# Fitting a minibinder to a Desulfopila metal-chelating domain protein

A phenylalanine just short of the end of the chain was the landmark of this site. It belonged to the target, a zinc- or iron-chelating domain-containing protein from Desulfopila, and lay beside a helix rich in small side chains. The binder was a helical minibinder of 65 residues.

Target sequence: MGATGKCIPWQDKEEWSRVVVSITTAVGGLDWEVEDLRVTARQIEAWYTELDGLLNDLGAITCCDCTTVCCTMATVWYDLKDLLFLHLADNQLPKQQITKNADHTCVHLTSHGCCLNRCERPFICTWYICPAQKNALKRQKNDPGKEIFDLIAQLKTARKELKNRFADAFG

Starting binder sequence: SYEDFTDREKQIFLELGRKLYRGASEEDIRKEVKKALPNGSEEEREEAFDLVKYFAEYIKYWVEN

Co-folded model of the target and the binder:
Amino acid sequence: MGATGKCIPWQDKEEWSRVVVSITTAVGGLDWEVEDLRVTARQIEAWYTELDGLLNDLGAITCCDCTTVCCTMATVWYDLKDLLFLHLADNQLPKQQITKNADHTCVHLTSHGCCLNRCERPFICTWYICPAQKNALKRQKNDPGKEIFDLIAQLKTARKELKNRFADAFG
Amino acid sequence: SYEDFTDREKQIFLELGRKLYRGASEEDIRKEVKKALPNGSEEEREEAFDLVKYFAEYIKYWVEN
């Protein structure tokens, strides 16, 4: 994870396998503490579900005419917090890190959008609100952006808490 | 393959990784691996030791970041 142009972690499948074994073994070794972590993970999943509805509604306003699809413009990846959440929420861990096609588009982008469910995406795919979307939110009277940004802030906090409590078990 | 070790063996290796992170010598860790795999081949024991070192690196990452 140190070289310029190799900022994406665990791209090699052998590295990915070691990350998965490390996380699953570590979580499997927690005793009664793991239930508190799972409660946090289920809360994260619930907030993803609520946010998914709001972001899909926003995308219907801004993205049907968009010619600069974000998944073609950004590099995204799973981090430790993503994998902890997925495992603790009883989701199957991805088989490998996010990869791009030869044309630099995300492998999960289809003609109908991302083929991953909201909670299965790296958090950055949900956290990033593009300028067009921000402008659309500002033009509406009832401050619909507040609910979206509050949910994103809650997700950020809970993800950090999940990782910190996990790390404390090994300190 | 690391997936060939049992869950119990991986838990032992995780604890050995914790000991290695905390300063146990590699020689002592190798003795513990041999005890955990008494019927293991030299190849299996070396694979296990590599996994222990990997666990130590990940524990360092989790604790220090």

All structures and shifts in binding described here were predicted by computation, and none was checked by measurement.

At the start, binder helix 1 ran from target T25 to that phenylalanine, F170, and the terminal G171. Helix 3 lay along target R18 to A26, with its W62 reaching across to target L80, F166 and F170. Each mutant was built on the best design so far, called the baseline, and compared with it.

## The helix 3 face and the binder's edges

In predicted binding, Y54N+F55W+N65G was a large step backward from the baseline. Binder Y54 had rested against target R18, F55 had covered target V21, S22 and T25, and N65 had hydrogen-bonded to the backbone of target K163. The mutant could not be placed reliably on the target. Losing one ring, enlarging its neighbor and loosening the tail could each have contributed.

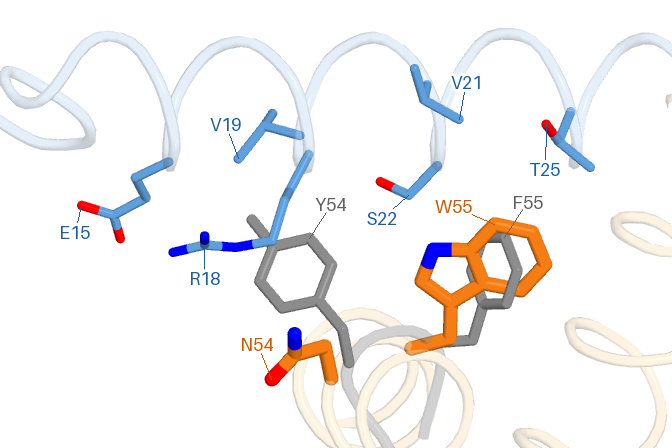
F55W and Y54N near target R18, V21, S22 and T25, with old side chains in gray, new ones in orange and target residues in blue. Only one of the repeated predictions is pictured each time, with dashes for its possible hydrogen bonds; the text goes by what most predictions agree on, which may be fewer bonds.

In silico, R22M+Y54A+F55Y lowered affinity for the target. Binder R22 had hydrogen-bonded to the backbone of target G171, which a methionine side chain cannot do, and A54 no longer reached target R18. Y55 kept only target S22 from the patch that phenylalanine had covered. New contacts elsewhere, including a hydrogen bond from binder Y58 to target R18, apparently did not make up for these losses.

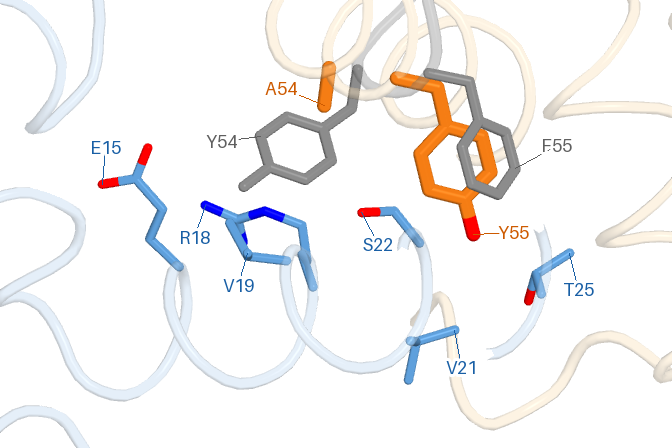
F55Y and Y54A beside target R18, V21, S22 and T25.

Per the model, Y2D+F55L probably weakened binding sharply. Binder Y2 had leaned on target R18, so both changes removed an aromatic ring from the interface, and no dependable complex emerged. Aspartate might seem a natural partner for arginine, but it offers little of tyrosine's flat surface, and leucine covers less than phenylalanine. The two effects could not be separated.

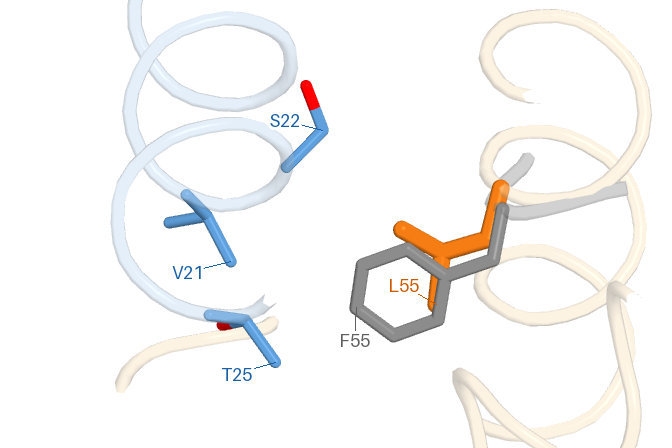
F55L facing target V21, S22 and T25.

The predicted effect of R22K on binding, judged against the baseline, was neutral. Lysine made the same hydrogen bond to the target G171 backbone as arginine, and binder L14 picked up a contact with target F170. Either long, positively charged donor seemed to suit the end of the target chain. The starting design remained the baseline.

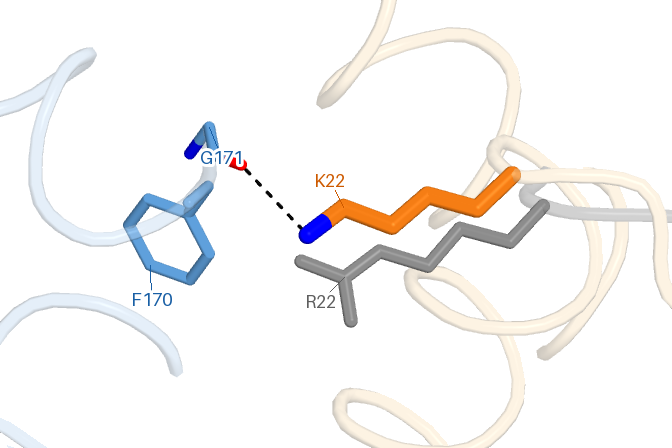
R22K next to target F170 and G171.

For modelled binding, Q11N+F55V+N65W was a major setback. Binder Q11 had hydrogen-bonded to the backbone of target T25, and asparagine offered the same amide with less reach. Valine shrank the side chain covering target V21, S22 and T25, while tryptophan added bulk beside target K163. With no trustworthy arrangement of the two chains, any of these explanations remained possible.

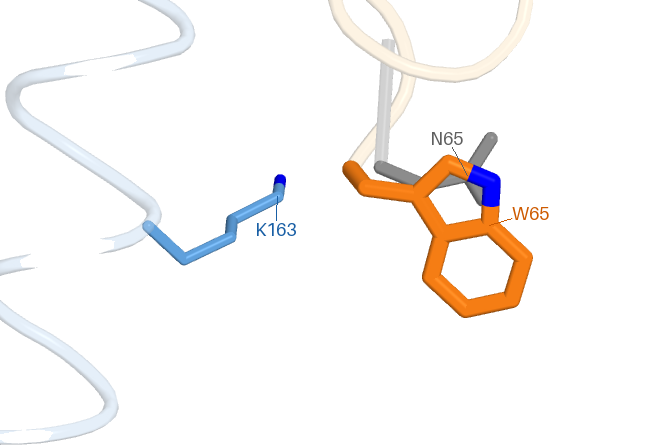
N65W near target K163, with the mutant laid onto the earlier design's pose.

## Around target S22 and A26

In silico, Y58D raised affinity for the target. The binder's tyrosine had lain against target V19 and S22. Aspartate gave up V19 but stayed against S22 and formed a hydrogen bond with it. A short acceptor plausibly matched the serine hydroxyl better than a bulky ring did, even though binder V63 lost its contact with target F170. Y58D was carried forward as the new baseline.

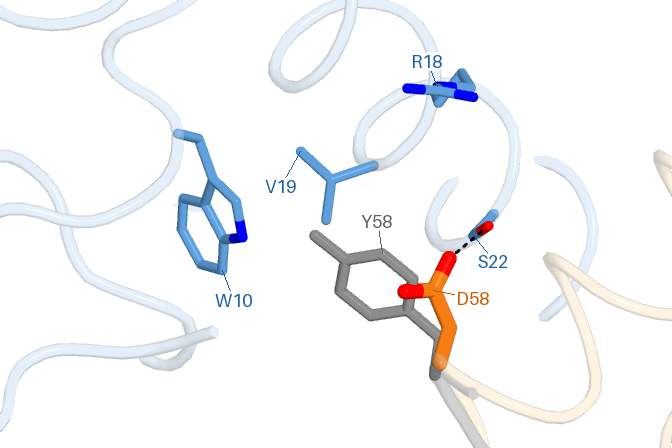
Y58D among target W10, R18, V19 and S22.

The model suggested that Y2K+R22A+D58N reduced affinity. Binder N58 preserved both the contact and the hydrogen bond with target S22. However, K2 lost tyrosine's hold on target R18, and A22 could not bond to target G171. Binder R18 gained a bond to the target F170 backbone, evidently too little to compensate. The two lost contacts were the more visible explanation, though removing the charge at position 58 may also have mattered.

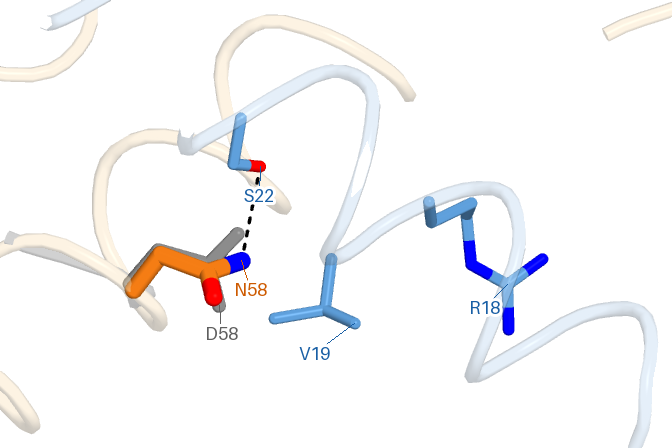
D58N beside target R18, V19 and S22.

Judged against the baseline, the computed effect of L14S+Y54D+W62M was a steep reduction in binding. In this baseline, binder L14 touched target T25, A26 and F170, while W62 nestled among target S22, I23, A26, L80, F166 and F170. The mutant trimmed both hydrophobic side chains and removed the ring beside target R18. The model found no convincing way to dock it, as might follow from losing so much nonpolar surface.

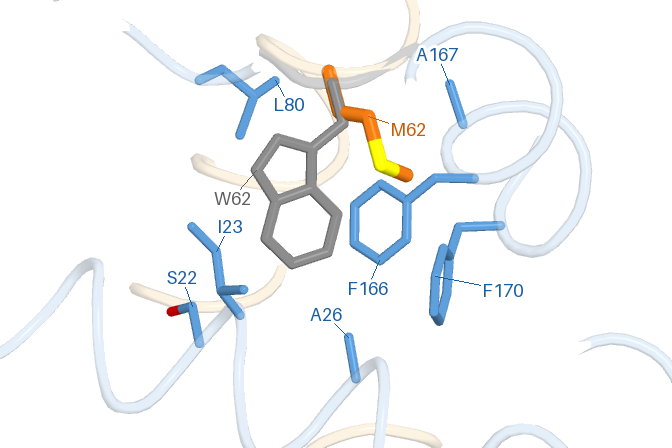
W62M among target I23, A26, L80, F166 and F170, with the mutant laid onto the earlier design's pose.

## The target's C-terminal end

In terms of predicted binding, R18M was neither a gain nor a loss. The binder's R18 had lain against target F170 and hydrogen-bonded to the backbone of target A169. Methionine kept the ring contact and gave up the bond, which suggested that neither that bond nor the positive charge was essential. The change was not kept.

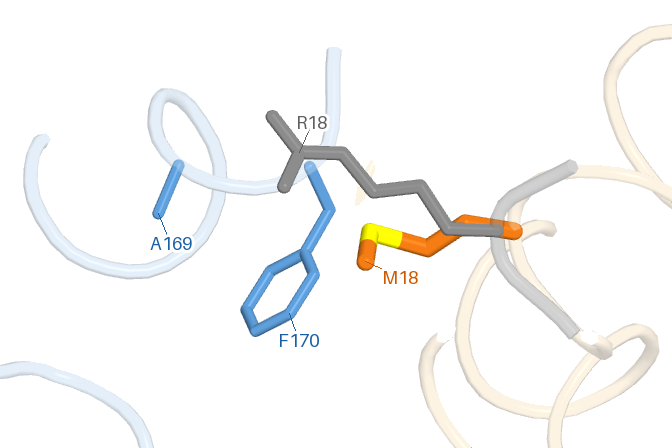
Binder change R18M beside target A169 and F170.

In silico, L14N+V63T cut affinity severely. Binder L14 had spanned target T25, A26 and F170, and V63 had rested against target G171. Both changes put polar groups where hydrocarbon had met the target, and the mutant's position became uncertain. Burying such groups without partners is costly, which offered a likely reason, although neither change was tried alone.

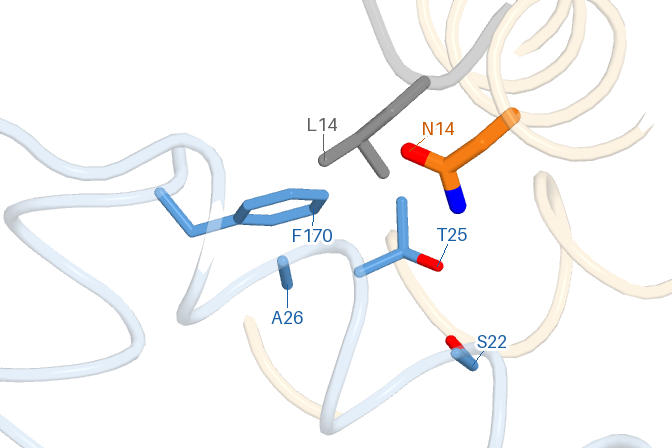
L14N facing target S22, T25, A26 and F170.

According to the model, R18E probably lowered affinity. Like methionine, the binder's glutamate still touched target F170 and lacked the bond to target A169. Binder R22 also switched its hydrogen bond from the backbone of target G171 to that of F170, and V63 regained contact with F170. Since uncharged methionine had been tolerated, the likely problem was negative charge near the target's terminal carboxylate and backbone oxygens.

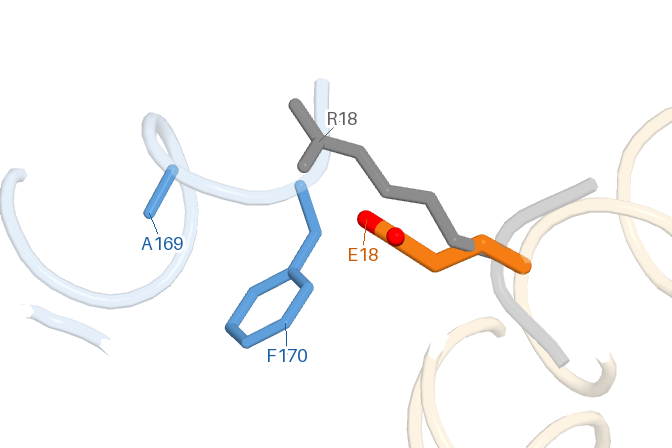
Binder change R18E next to target A169 and F170.

The expected effect of K10Q+W62V+V63Y on binding was a large reduction. Binder K10 had only grazed target T25, whereas W62 had filled the hollow by target L80, F166 and F170. Valine could fill little of that space, and tyrosine added bulk by target G171. No reliable complex was obtained. Loss of the tryptophan was the leading suspect, but it was not isolated.

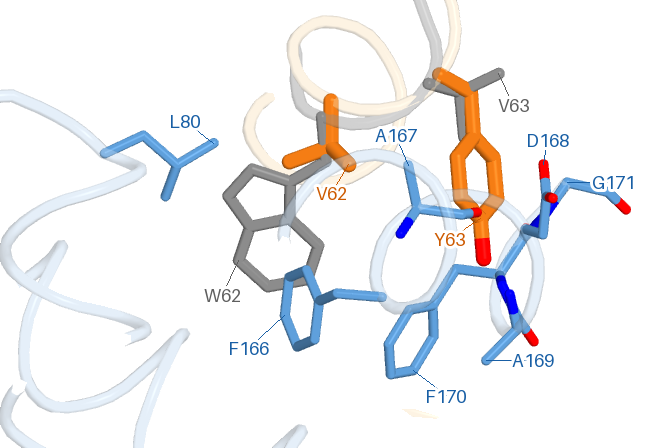
W62V and V63Y near target L80, F166, F170 and G171, with the mutant laid onto the earlier design's pose.

For computed binding, R18Q+R22K+K31A was an improvement over the baseline. Binder Q18 lay against target F170 and hydrogen-bonded to its backbone, replacing arginine's bond to A169. K22 kept the bond to target G171, and V63 again touched F170. Position 31, on helix 2, made no lasting contact with the target before or after. Glutamine's neutral amide looked well suited here, but the gain belonged to the set, and all three changes entered the baseline.

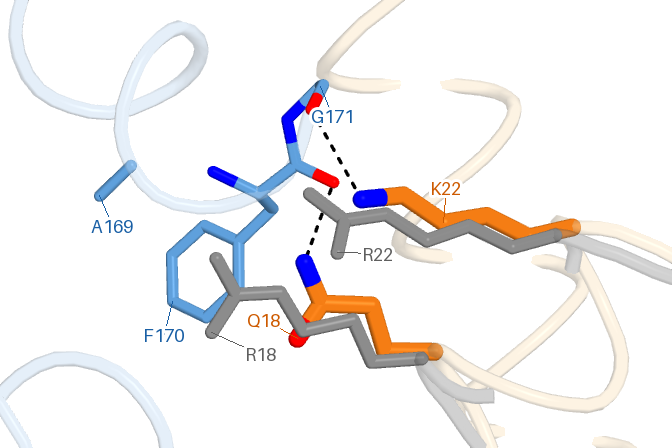
Binder changes R18Q and R22K beside target A169, F170 and G171.

In silico, Y2W+V63E greatly weakened binding. Binder W2 still met target R18, but E63 only brushed target K163, A167 and G171, where valine had sat against F170 and G171. Binder K22 lost its bond to G171, while D58 and W62 fitted less closely against target S22 and I23, despite new contacts from L14 and Y54. An acid near the target's terminus may again have been unwelcome, though the larger ring could also have shifted the binder.

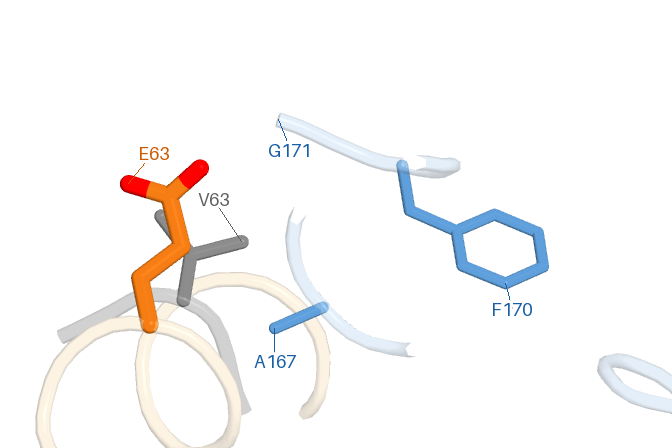
V63E near target A167, F170 and G171.

## The flank from target T25 to R18

Per the model, Q11D probably caused a large drop in affinity. Binder Q11 had hydrogen-bonded to the backbone of target T25, whereas aspartate scarcely reached that residue. Aspartate is shorter and, when charged, cannot donate a hydrogen bond to a backbone carbonyl. Because this change came alone, it was strong evidence that the position mattered, probably through the reach and donor group of glutamine.

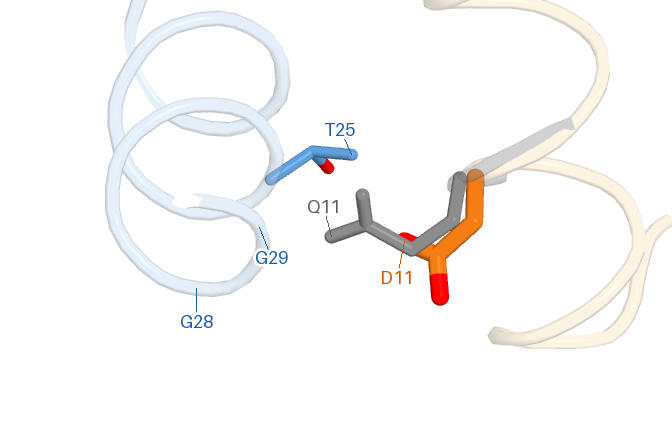
Q11D facing target T25, G28 and G29.

Against the baseline, the predicted effect of K10L+Y54H was a large loss of binding. Binder L10 skimmed target V21 and T25 just as lysine had, and H54 lay against target R18 as tyrosine had. The one visible loss was the contact between binder F55 and target T25. These modest differences did not explain the size of the drop.

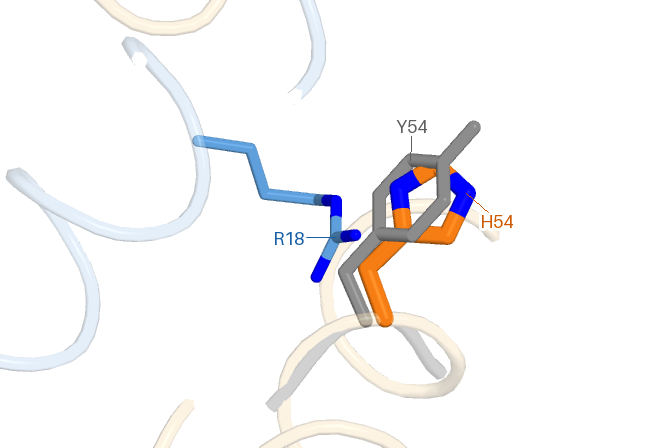
Y54H beside target R18.

In modelled binding, K22T+F55Q+N65Y fell far behind the baseline. Binder T22 lost the bond to target G171, and Y65 lost the backbone bond to target K163, making only glancing contact with K163 and G5. Q55 traded broad coverage of target V21, S22 and T25 for a hydrogen bond to S22. Binder D58 formed a salt bridge with target R18 but sat less snugly against S22. The new polar links apparently could not replace the lost fit.

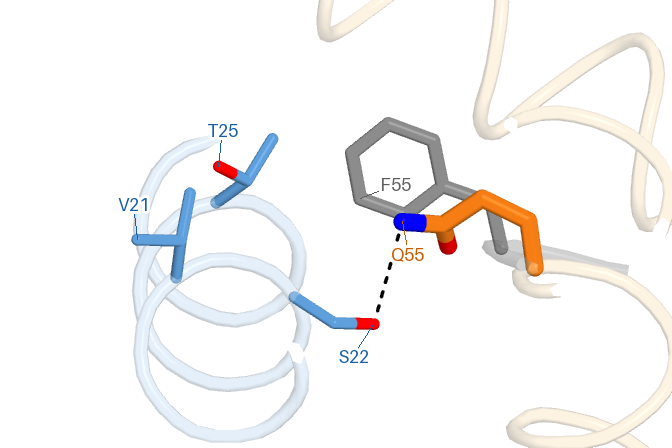
F55Q facing target V21, S22 and T25.

In silico, Q11L+K22E+F55M lowered affinity drastically. Leucine removed the binder's donor to the target T25 backbone, glutamate reversed the charge beside target G171, and methionine replaced the ring over target V21, S22 and T25. The model could not settle on a bound arrangement. Each change resembled one in an earlier unfavorable mutant, so none could be singled out.

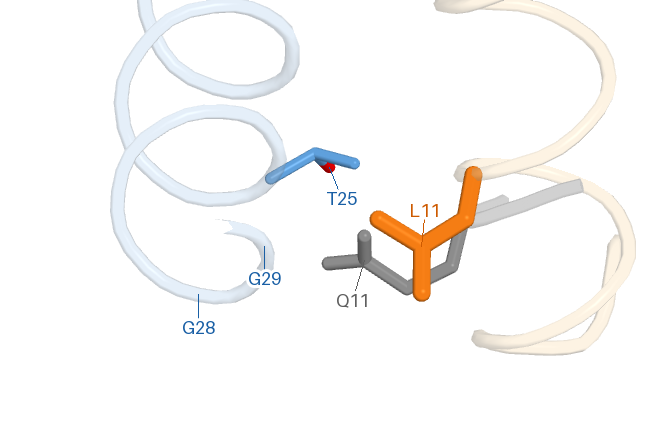
Q11L near target T25, G28 and G29.

Per the model, L51A+Y54H probably boosted affinity. Binder H54 kept a ring against target R18, and position 51 stayed clear of the target as either leucine or alanine. The contacts did not account for the gain, though a smaller neighbor on helix 3 may have helped histidine settle. The contrast with K10L+Y54H showed that histidine's companion change mattered. Both L51A and Y54H were kept.

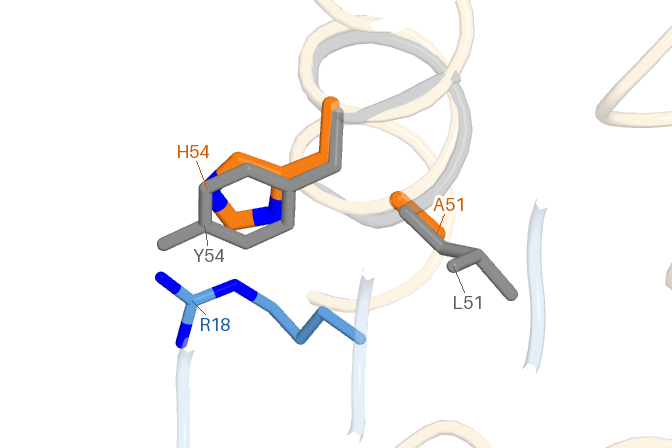
Y54H and L51A in the region of target R18.

## What this target wants from a binder

The best design combined R18Q, R22K, K31A, L51A, Y54H and Y58D. It was predicted to bind far better than the starting design, with a confidently modelled interface.

Final binder sequence: SYEDFTDREKQIFLELGQKLYKGASEEDIRAEVKKALPNGSEEEREEAFDAVKHFAEDIKYWVEN

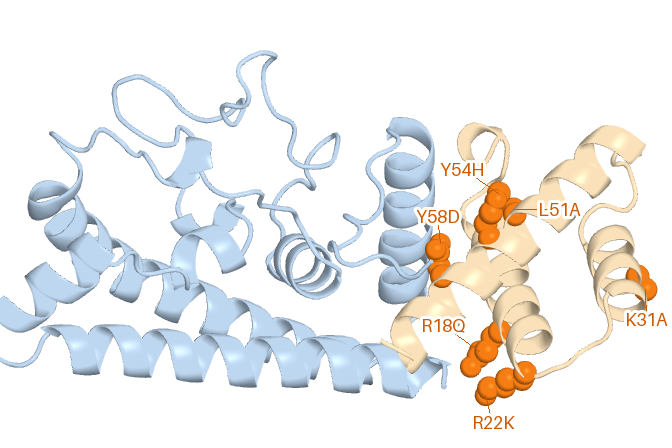
The whole final complex, with the target in pale blue, the binder in pale orange and side chains that differ from the start as orange spheres.

The predictions favored a hydrophobic center: binder W62 among target I23, A26, L80, F166 and F170, L14 across target T25, A26 and F170, F55 over target S22 and T25, and V63 by the target's terminus. Every mutant that altered these binder positions fared worse, although each carried other changes too.

Around that center, the predictions favored polar groups of the right length. The clearest cases were glutamine at binder position 11 for the target T25 backbone and aspartate at 58 for target S22. Lysine or arginine suited binder position 22, reaching target G171, and position 18 accommodated glutamine, arginine or methionine against target F170. The best design also kept rings at binder positions 2 and 54 against target R18, with histidine at 54 accompanied by alanine at 51, and retained Y61 against target W10 and N65 by target K163.

The predictions argued against acids at binder positions 11 and 18 and, less directly, at 22 and 63 beside the target's C-terminus. They also disfavored shrinking the hydrophobic center or making it polar, even in exchange for a new hydrogen bond.